# Nanobody design against a Clostridiaceae HPr protein

The target is an HPr family phosphocarrier protein from Clostridiaceae bacterium.

Target sequence: MQRCQILLSSIERVKNFVRLVNQYPGQISIVSGPYVVDAKSIMGIFSLNLNEPVTVEMRDDVPAELMERLAPFSICQNNPDQQA

Starting nanobody, the binder, numbered sequentially along its chain: QVQLVESGGGSVQAGGSLRLSCAASGRTSSILLMAWFRQAPGKERENVAVIFTDLGTAYYAESVKGRFTISRDNAKNTVYLQMNSLKPEDTAVYYCAAVDEDRYGANIERLFDYWGQGTQVTVSS

All structures and effects on binding described here are computer predictions, not measurements.

## Around target Glu12 and Arg19

Trial 1 mutates the binder's leucine 32 to aspartate and leucine 55 to phenylalanine, and falls far behind the starting design in the prediction. These leucines, in CDR1 and CDR2, only graze target Glu12 and Arg19 respectively, and the variant cannot be placed reliably. Repulsion between the new aspartate and target Glu12 is one possible cause. The starting design remains the parent, the best design so far and the basis for the next trial.

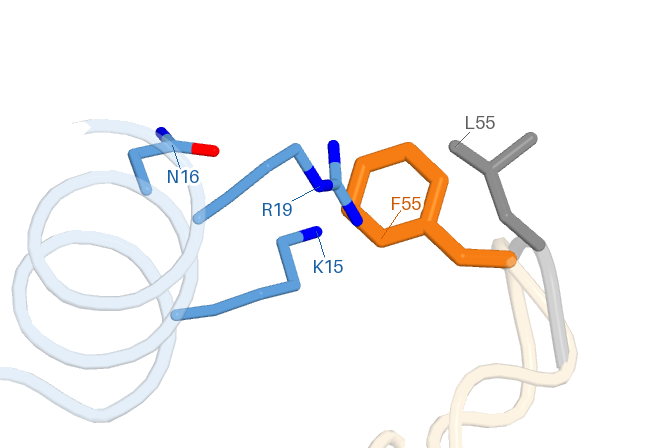
Leucine 55 to phenylalanine, overlaid on the parent's pose near target Lys15, Asn16 and Arg19, with the old side chain gray, the new one orange and target residues blue. Here and below, any dashes link polar atoms that lie close in one sampled model; the text follows the consensus of the predictions, so the two can differ.

Trial 2 changes aspartate 102 to glycine in CDR3, and the predicted effect is negative. Binder Asp102 rests against target Glu12 and hydrogen-bonds to the backbone of target Ile11 and Glu12. A carboxylate is well suited to the exposed backbone NH groups at the start of a helix. Glycine has no side chain to offer them, which probably explains why the modelled complex becomes uncertain.

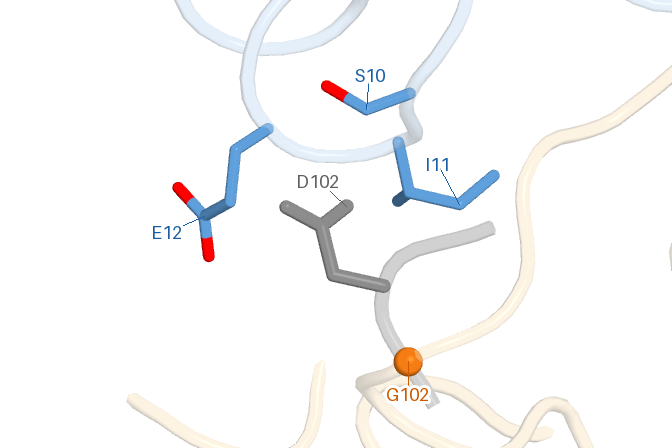
Aspartate 102 to glycine beside target Ser10, Ile11 and Glu12.

Trial 3, aspartate 102 to tryptophan with glycine 105 to alanine, gives a poorer predicted binder. No dependable binding mode emerges. Tryptophan cannot accept the hydrogen bonds that the aspartate does, whereas binder Gly105 merely brushes target Leu48. Given trial 2, position 102 is the likelier cause.

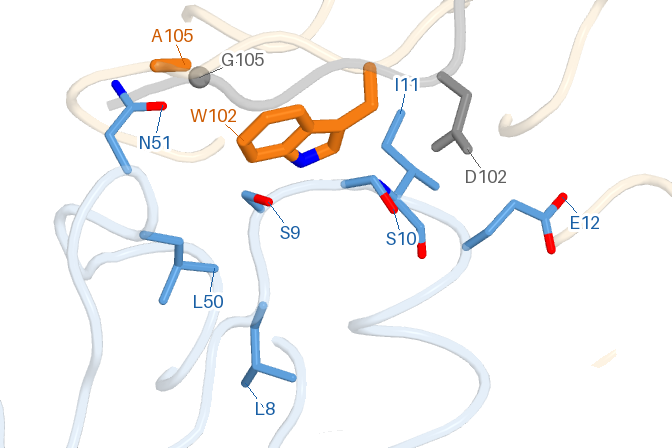
Aspartate 102 to tryptophan and glycine 105 to alanine, overlaid on the parent's pose near target Leu8 to Glu12, Leu50 and Asn51.

## CDR3 along target Ser9, Phe46 and Leu50

In trial 4, asparagine 107 to tyrosine and isoleucine 108 to phenylalanine are predicted to be tolerated, ranking about level with the parent, which is kept. Binder Asn107 hardly reaches target Phe46, and the tyrosine finds no consistent partner. Binder Phe108 leans on target Phe46 as the isoleucine does, but without its backbone hydrogen bond. This hydrophobic contact can apparently be made by an aromatic ring too.

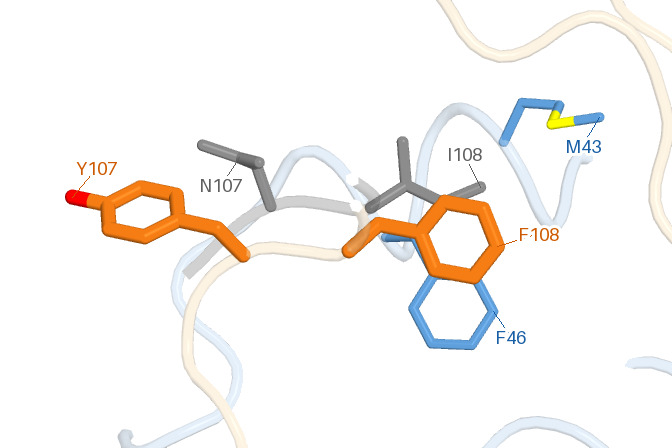
Asparagine 107 to tyrosine and isoleucine 108 to phenylalanine near target Met43 and Phe46.

Trial 5 combines arginine 103 to asparagine with alanine 106 to glycine, and ranks lower. Binder Arg103 skims target Ser9, Ser10 and Ile11, and binder Ala106 skims target Leu48 and Asn49. Such faint contacts do not explain why the variant's placement becomes doubtful; a change in loop shape might.

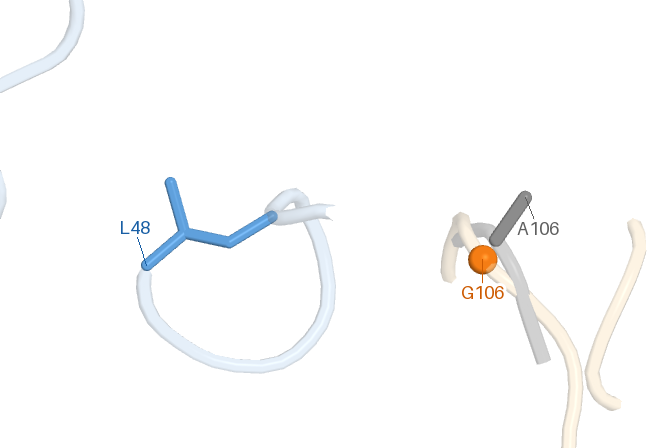
Alanine 106 to glycine near target Leu48.

Trial 6, tyrosine 104 to alanine, comes out ahead in the prediction and becomes the parent. The tyrosine lies against target Ser9, Asn49, Leu50 and Asn51 and hydrogen-bonds to the backbone of target Leu48. Alanine gives up that bond and the Asn49 contact, keeps the rest, and forms a main-chain hydrogen bond with target Ser9. Removing the ring seems to let CDR3 settle differently, with binder Gly105 now bonding to the backbone of target Leu50.

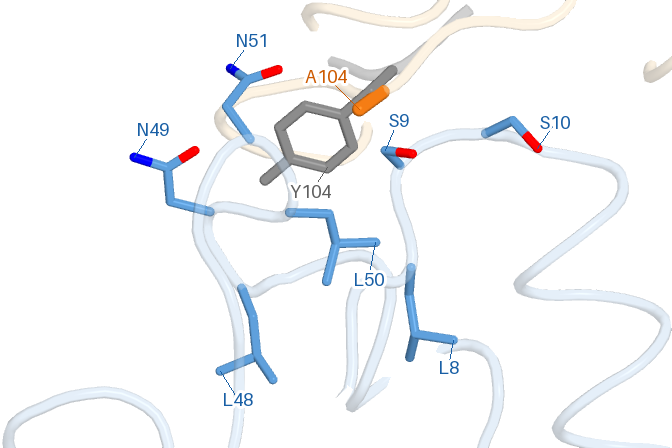
Tyrosine 104 to alanine among target Leu8 to Ser10 and Leu48 to Asn51.

Trial 7 takes valine 99 to leucine and alanine 106 to isoleucine, a pair predicted to be severely damaging. In the parent's CDR3, Val99 sits against target Ile11 and Ala106 lies at the fringe of target Ser47, Leu48, Asn49 and Asn51. The variant has no well-defined position on the target. Both mutations add bulk, so crowding is plausible, but it cannot be assigned to either.

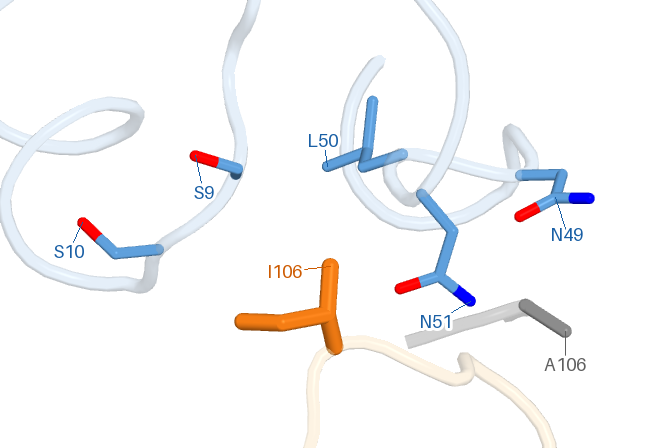
Alanine 106 to isoleucine, overlaid on the parent's pose near target Ser9, Ser10 and Asn49 to Asn51.

## The charged contacts and the CDR3 backbone

Trial 8 pairs aspartate 54 to threonine with isoleucine 108 to leucine, and ranks far lower. In CDR2, Asp54 forms salt bridges with target Lys15 and Arg19, which neutral threonine cannot replace. Leucine also alters the shape of the residue that holds target Phe46 through both side chain and backbone. The model settles on no clear complex, and either change may contribute.

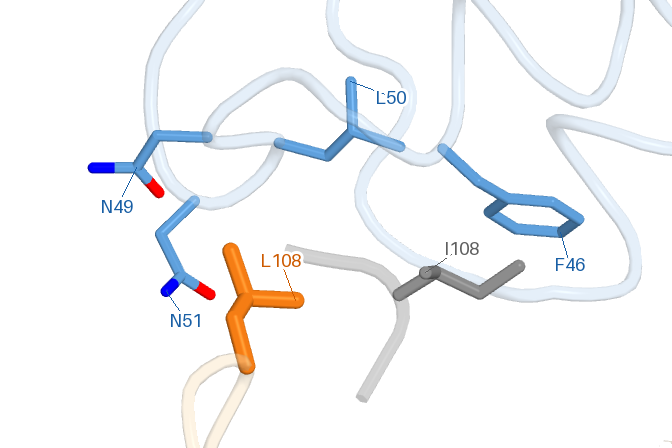
Isoleucine 108 to leucine, overlaid on the parent's pose near target Phe46 and Asn49 to Asn51.

For trial 9, aspartate 102 to arginine with alanine 106 to serine, the predicted effect is strongly negative. Binder Asp102 by now bonds to target Ser10 as well as the backbone of target Ile11 and Glu12, while binder Ala106 remains peripheral. The variant's docking is unresolved. Arginine might look attractive beside target Glu12, but it donates hydrogen bonds where the backbone probably needs an acceptor.

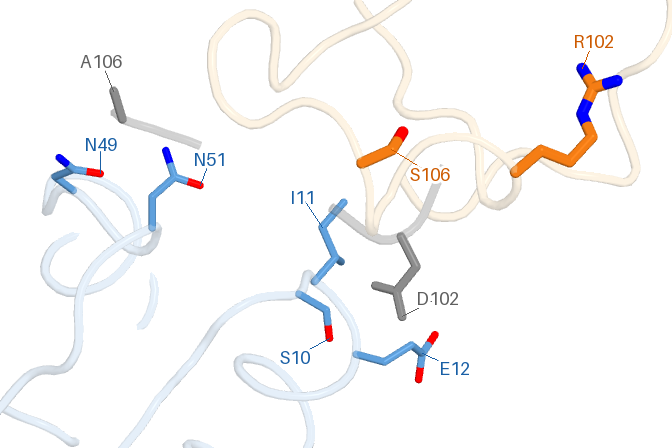
Aspartate 102 to arginine and alanine 106 to serine, overlaid on the parent's pose near target Ser10 to Glu12, Asn49 and Asn51.

Trial 10 introduces glycine 105 to phenylalanine and isoleucine 108 to alanine, giving a much poorer predicted binder with no trustworthy placement. The parent's Gly105 and Ile108 make main-chain hydrogen bonds with target Leu50 and Phe46 respectively. A ring at 105 may obstruct that close approach, and alanine at 108 leaves little side chain to cover target Phe46.

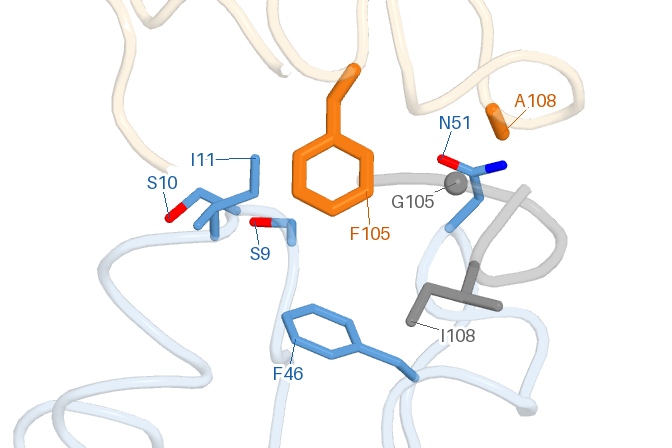
Glycine 105 to phenylalanine and isoleucine 108 to alanine, overlaid on the parent's pose near target Ser9 to Ile11, Phe46 and Asn51.

## The surfaces around target Ile42 and Ile11

Trial 11, leucine 55 to methionine and tyrosine 59 to tryptophan in CDR2, comes out behind in the prediction. Methionine lies along target Lys15 and Arg19, where leucine only grazes Arg19, and tryptophan adds target Val18 to tyrosine's contact with Ile42. Binder Leu32 also reaches target Ile11. However, binder Asp54 and Thr57 lose their polar bonds to target Arg19, binder Val50 leaves target Met43, and binder Asp54 nears the like-charged target Glu12. The larger residues seem to gain contact at their neighbours' expense.

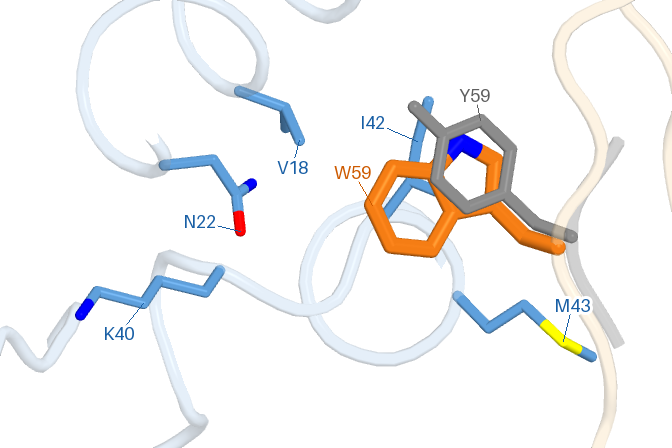
Tyrosine 59 to tryptophan near target Val18, Asn22, Lys40, Ile42 and Met43.

Trial 12 mutates glutamate 101 to alanine and alanine 106 to glycine, and ranks far below the parent, with no convincing complex. Binder Glu101 scarcely meets target Ile11, and binder Ala106 is equally marginal, so the contacts leave this result unexplained. As in trial 5, glycine at 106 may loosen CDR3, though it is never tested alone.

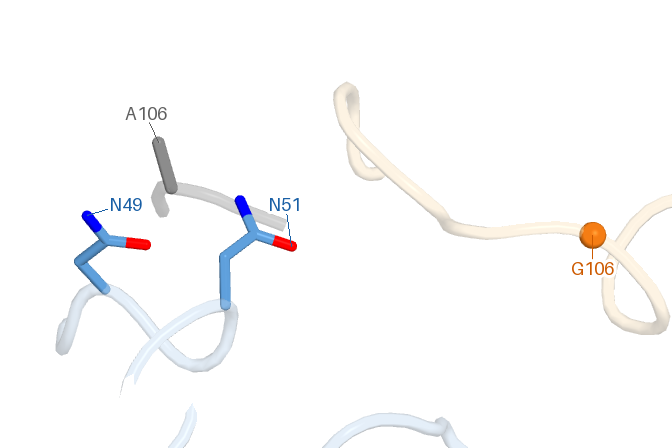
Alanine 106 to glycine, overlaid on the parent's pose near target Asn49 and Asn51.

In trial 13, leucine 33 to valine and aspartate 102 to tyrosine are predicted to be highly damaging. Leu33 in CDR1 touches target Phe46, which the shorter valine may not reach. Tyrosine removes the carboxylate that bonds to target Ser10, Ile11 and Glu12. As with the earlier replacements at 102, the binder's position becomes uncertain.

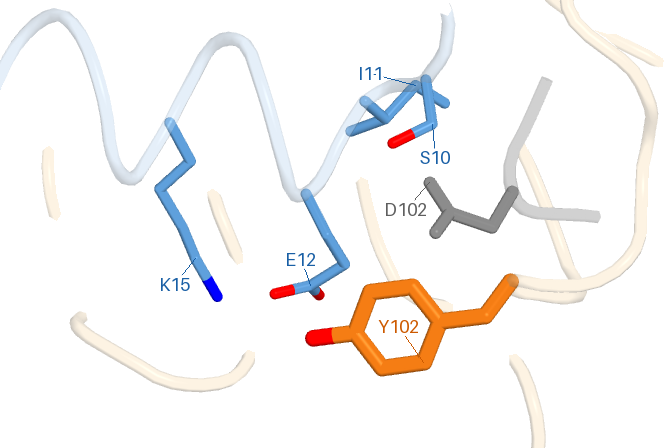
Aspartate 102 to tyrosine, overlaid on the parent's pose near target Ser10 to Glu12 and Lys15.

Trial 14, tyrosine 59 to threonine with alanine 104 to arginine, is a better predicted binder and becomes the parent. Where tyrosine simply rests on target Ile42, threonine also touches target Ser41 and hydrogen-bonds to the backbone of target Ile42 and Met43. A short polar side chain seems to suit this spot, although the two mutations cannot be credited separately. Binder Arg104 touches only target Ser9, giving up alanine's backbone bond and its contacts with target Leu50 and Asn51.

The surroundings shift too. Binder Phe52 trades target Ile11 for Val14, while binder Leu32 and Val50 gain target Ile11 and Ile42 respectively. Binder Leu33 leaves target Phe46, and binder Asp54 loses its salt bridge to target Arg19.

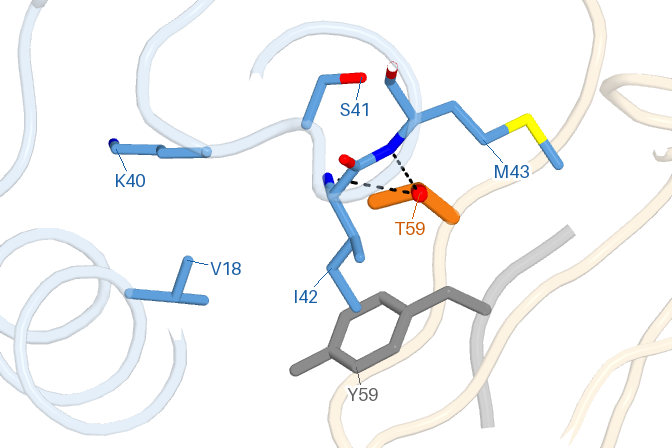
Tyrosine 59 to threonine near target Val18 and Lys40 to Met43.

With trial 15, leucine 32 to tyrosine and glycine 105 to isoleucine, the predicted effect is negative. Tyrosine keeps leucine's contact with target Ile11 and adds Glu12. Isoleucine presses against target Ser9, Ser10, Ile11, Phe46 and Leu50, where glycine hardly touches the surface, and binder Leu33 gains target Ile11 and Phe46. Yet binder Arg103 loses a main-chain hydrogen bond to target Ile11, so the added bulk may displace the loop. More contact need not mean stronger predicted binding.

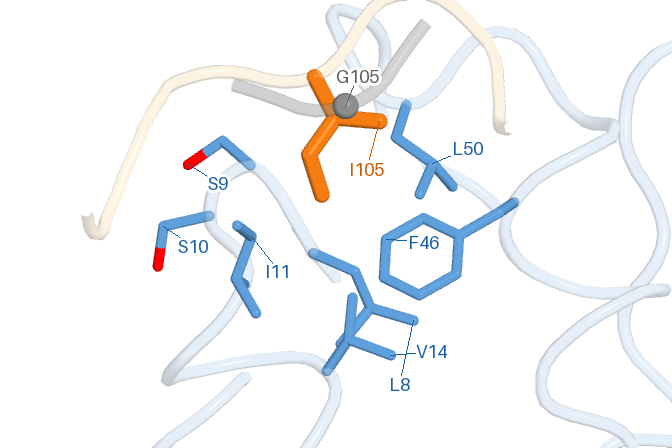
Glycine 105 to isoleucine among target Leu8 to Ile11, Val14, Phe46 and Leu50.

## CDR2 and CDR3 on either side of target Phe46

Trial 16 changes aspartate 54 to glutamate and threonine 59 to aspartate, and ranks higher, so both mutations are carried forward. Binder Glu54 preserves the salt bridge to target Lys15, though with less packing. Binder Asp59 keeps threonine's backbone bonds, adds a hydrogen bond to target Ser41 and nestles against target Met43, while binder Thr57 gains target Ile42. A carboxylate plausibly suits this cluster of hydroxyl and backbone donors, but its share of the gain is not isolated.

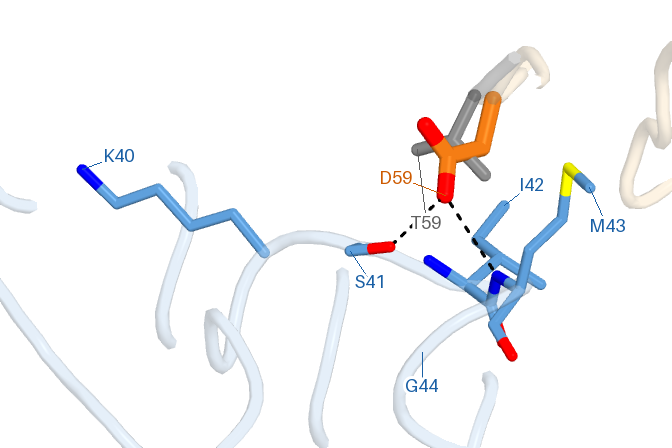
Threonine 59 to aspartate beside target Lys40 to Gly44.

In trial 17, arginine 103 to glycine and glycine 105 to alanine are together predicted to be advantageous, and the variant becomes the parent. Position 103 loses its main-chain bond to target Ile11 and now only brushes it. Binder Ala105 fits against target Ser10 and Leu50, making firmer contact than glycine, and binder Ile108 regains its backbone bond to target Phe46. Notably, binder Asp102 loses its hydrogen bonds to target Ser10, Ile11 and Glu12. CDR3 appears to adopt a different fit, so those bonds are not needed in every version of the loop.

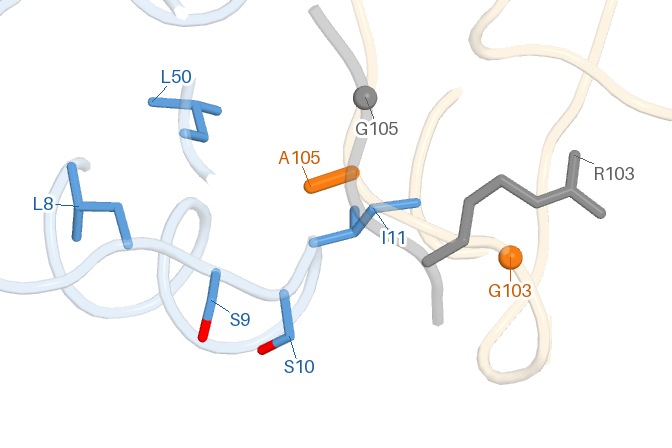
Arginine 103 to glycine and glycine 105 to alanine near target Leu8 to Ile11 and Leu50.

Trial 18, leucine 32 to alanine and phenylalanine 52 to tyrosine, lands far behind in the prediction. Alanine all but loses leucine's contact with target Ile11. In CDR2, Phe52 lies among target Val14, Lys15, Val18, Ile42 and Phe46; tyrosine loses Val14 and Phe46, perhaps because its hydroxyl fits poorly in this largely nonpolar patch. Binder Thr57 also leaves target Val18. New polar bonds, from binder Glu101 to target Glu12 and Lys15 and from binder Gly103 to target Ile11, apparently do not compensate.

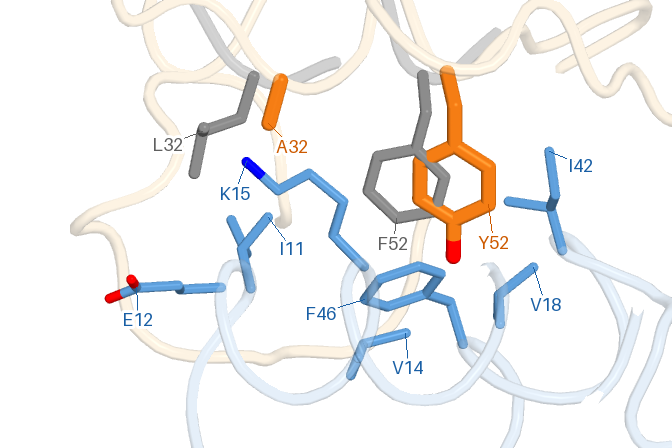
Leucine 32 to alanine and phenylalanine 52 to tyrosine among target Ile11, Glu12, Val14, Lys15, Val18, Ile42 and Phe46.

Trial 19 combines alanine 106 to isoleucine with isoleucine 108 to valine, and is a poorer predicted binder. Whereas binder Ala106 just grazes target Phe46, isoleucine spreads across target Ser9, Ser10, Ile11, Phe46 and Leu50 and bonds through its backbone to target Ser9 and Asn51. It seems to displace binder Ala105, which loses target Ser10 and Leu50. Valine at 108 gives up isoleucine's packing against target Met43 and Phe46 and the backbone bond, losses that may outweigh the new contacts.

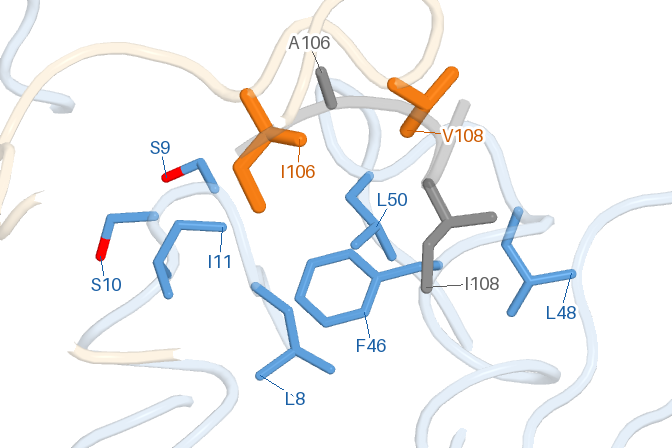
Alanine 106 to isoleucine and isoleucine 108 to valine near target Leu8 to Ile11, Phe46, Leu48 and Leu50, with the parent overlaid on the variant's pose.

## The design and its target

The best design overall comes from trial 17. It ranks far above the start, and its interface is predicted with confidence. It carries aspartate 54 to glutamate, tyrosine 59 to aspartate, arginine 103 to glycine, tyrosine 104 to arginine and glycine 105 to alanine.

Final sequence: QVQLVESGGGSVQAGGSLRLSCAASGRTSSILLMAWFRQAPGKERENVAVIFTELGTADYAESVKGRFTISRDNAKNTVYLQMNSLKPEDTAVYYCAAVDEDGRAANIERLFDYWGQGTQVTVSS

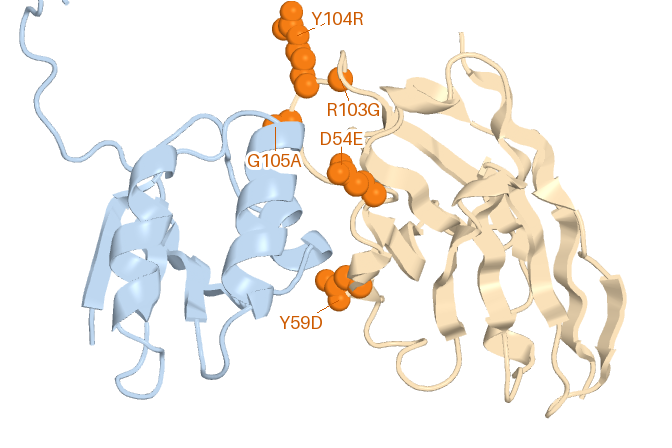
The whole final complex, with the target pale blue, the binder pale orange and the side chains that differ from the start as orange spheres.

The predictions favor a hydrophobic centre with well-placed acidic side chains at its edges. Binder Phe52 covers the patch around target Val14, Val18, Ile42 and Phe46, supported by binder Val50 and Thr57. Binder Leu32, Val99 and Leu111 surround target Ile11, while binder Leu33, Ile108 and Leu111 meet target Phe46. Position 108 seems to need a substantial hydrophobic side chain, with isoleucine retained and phenylalanine tolerated in one combination.

At the edges, the predictions favor an acid at binder position 54 facing target Lys15, and a short hydrogen-bond acceptor at 59, preferably aspartate, for target Ser41 and the backbone of Ile42 and Met43. In CDR3 they favor alanine at 105, paired with glycine at 103, and no tyrosine ring at 104. Binder Ala106 and Asp102 are best kept, since every variant replacing either ranks lower, although Asp102 loses its hydrogen bonds in the final model.

The predictions disfavor designs with bulky residues at binder positions 105 or 106, a hydroxyl on the ring at 52, or shorter side chains at 32, 33 or 108. These warnings come from paired mutations and so remain inferences. More generally, avoid added bulk that wins new contacts by displacing those already in place.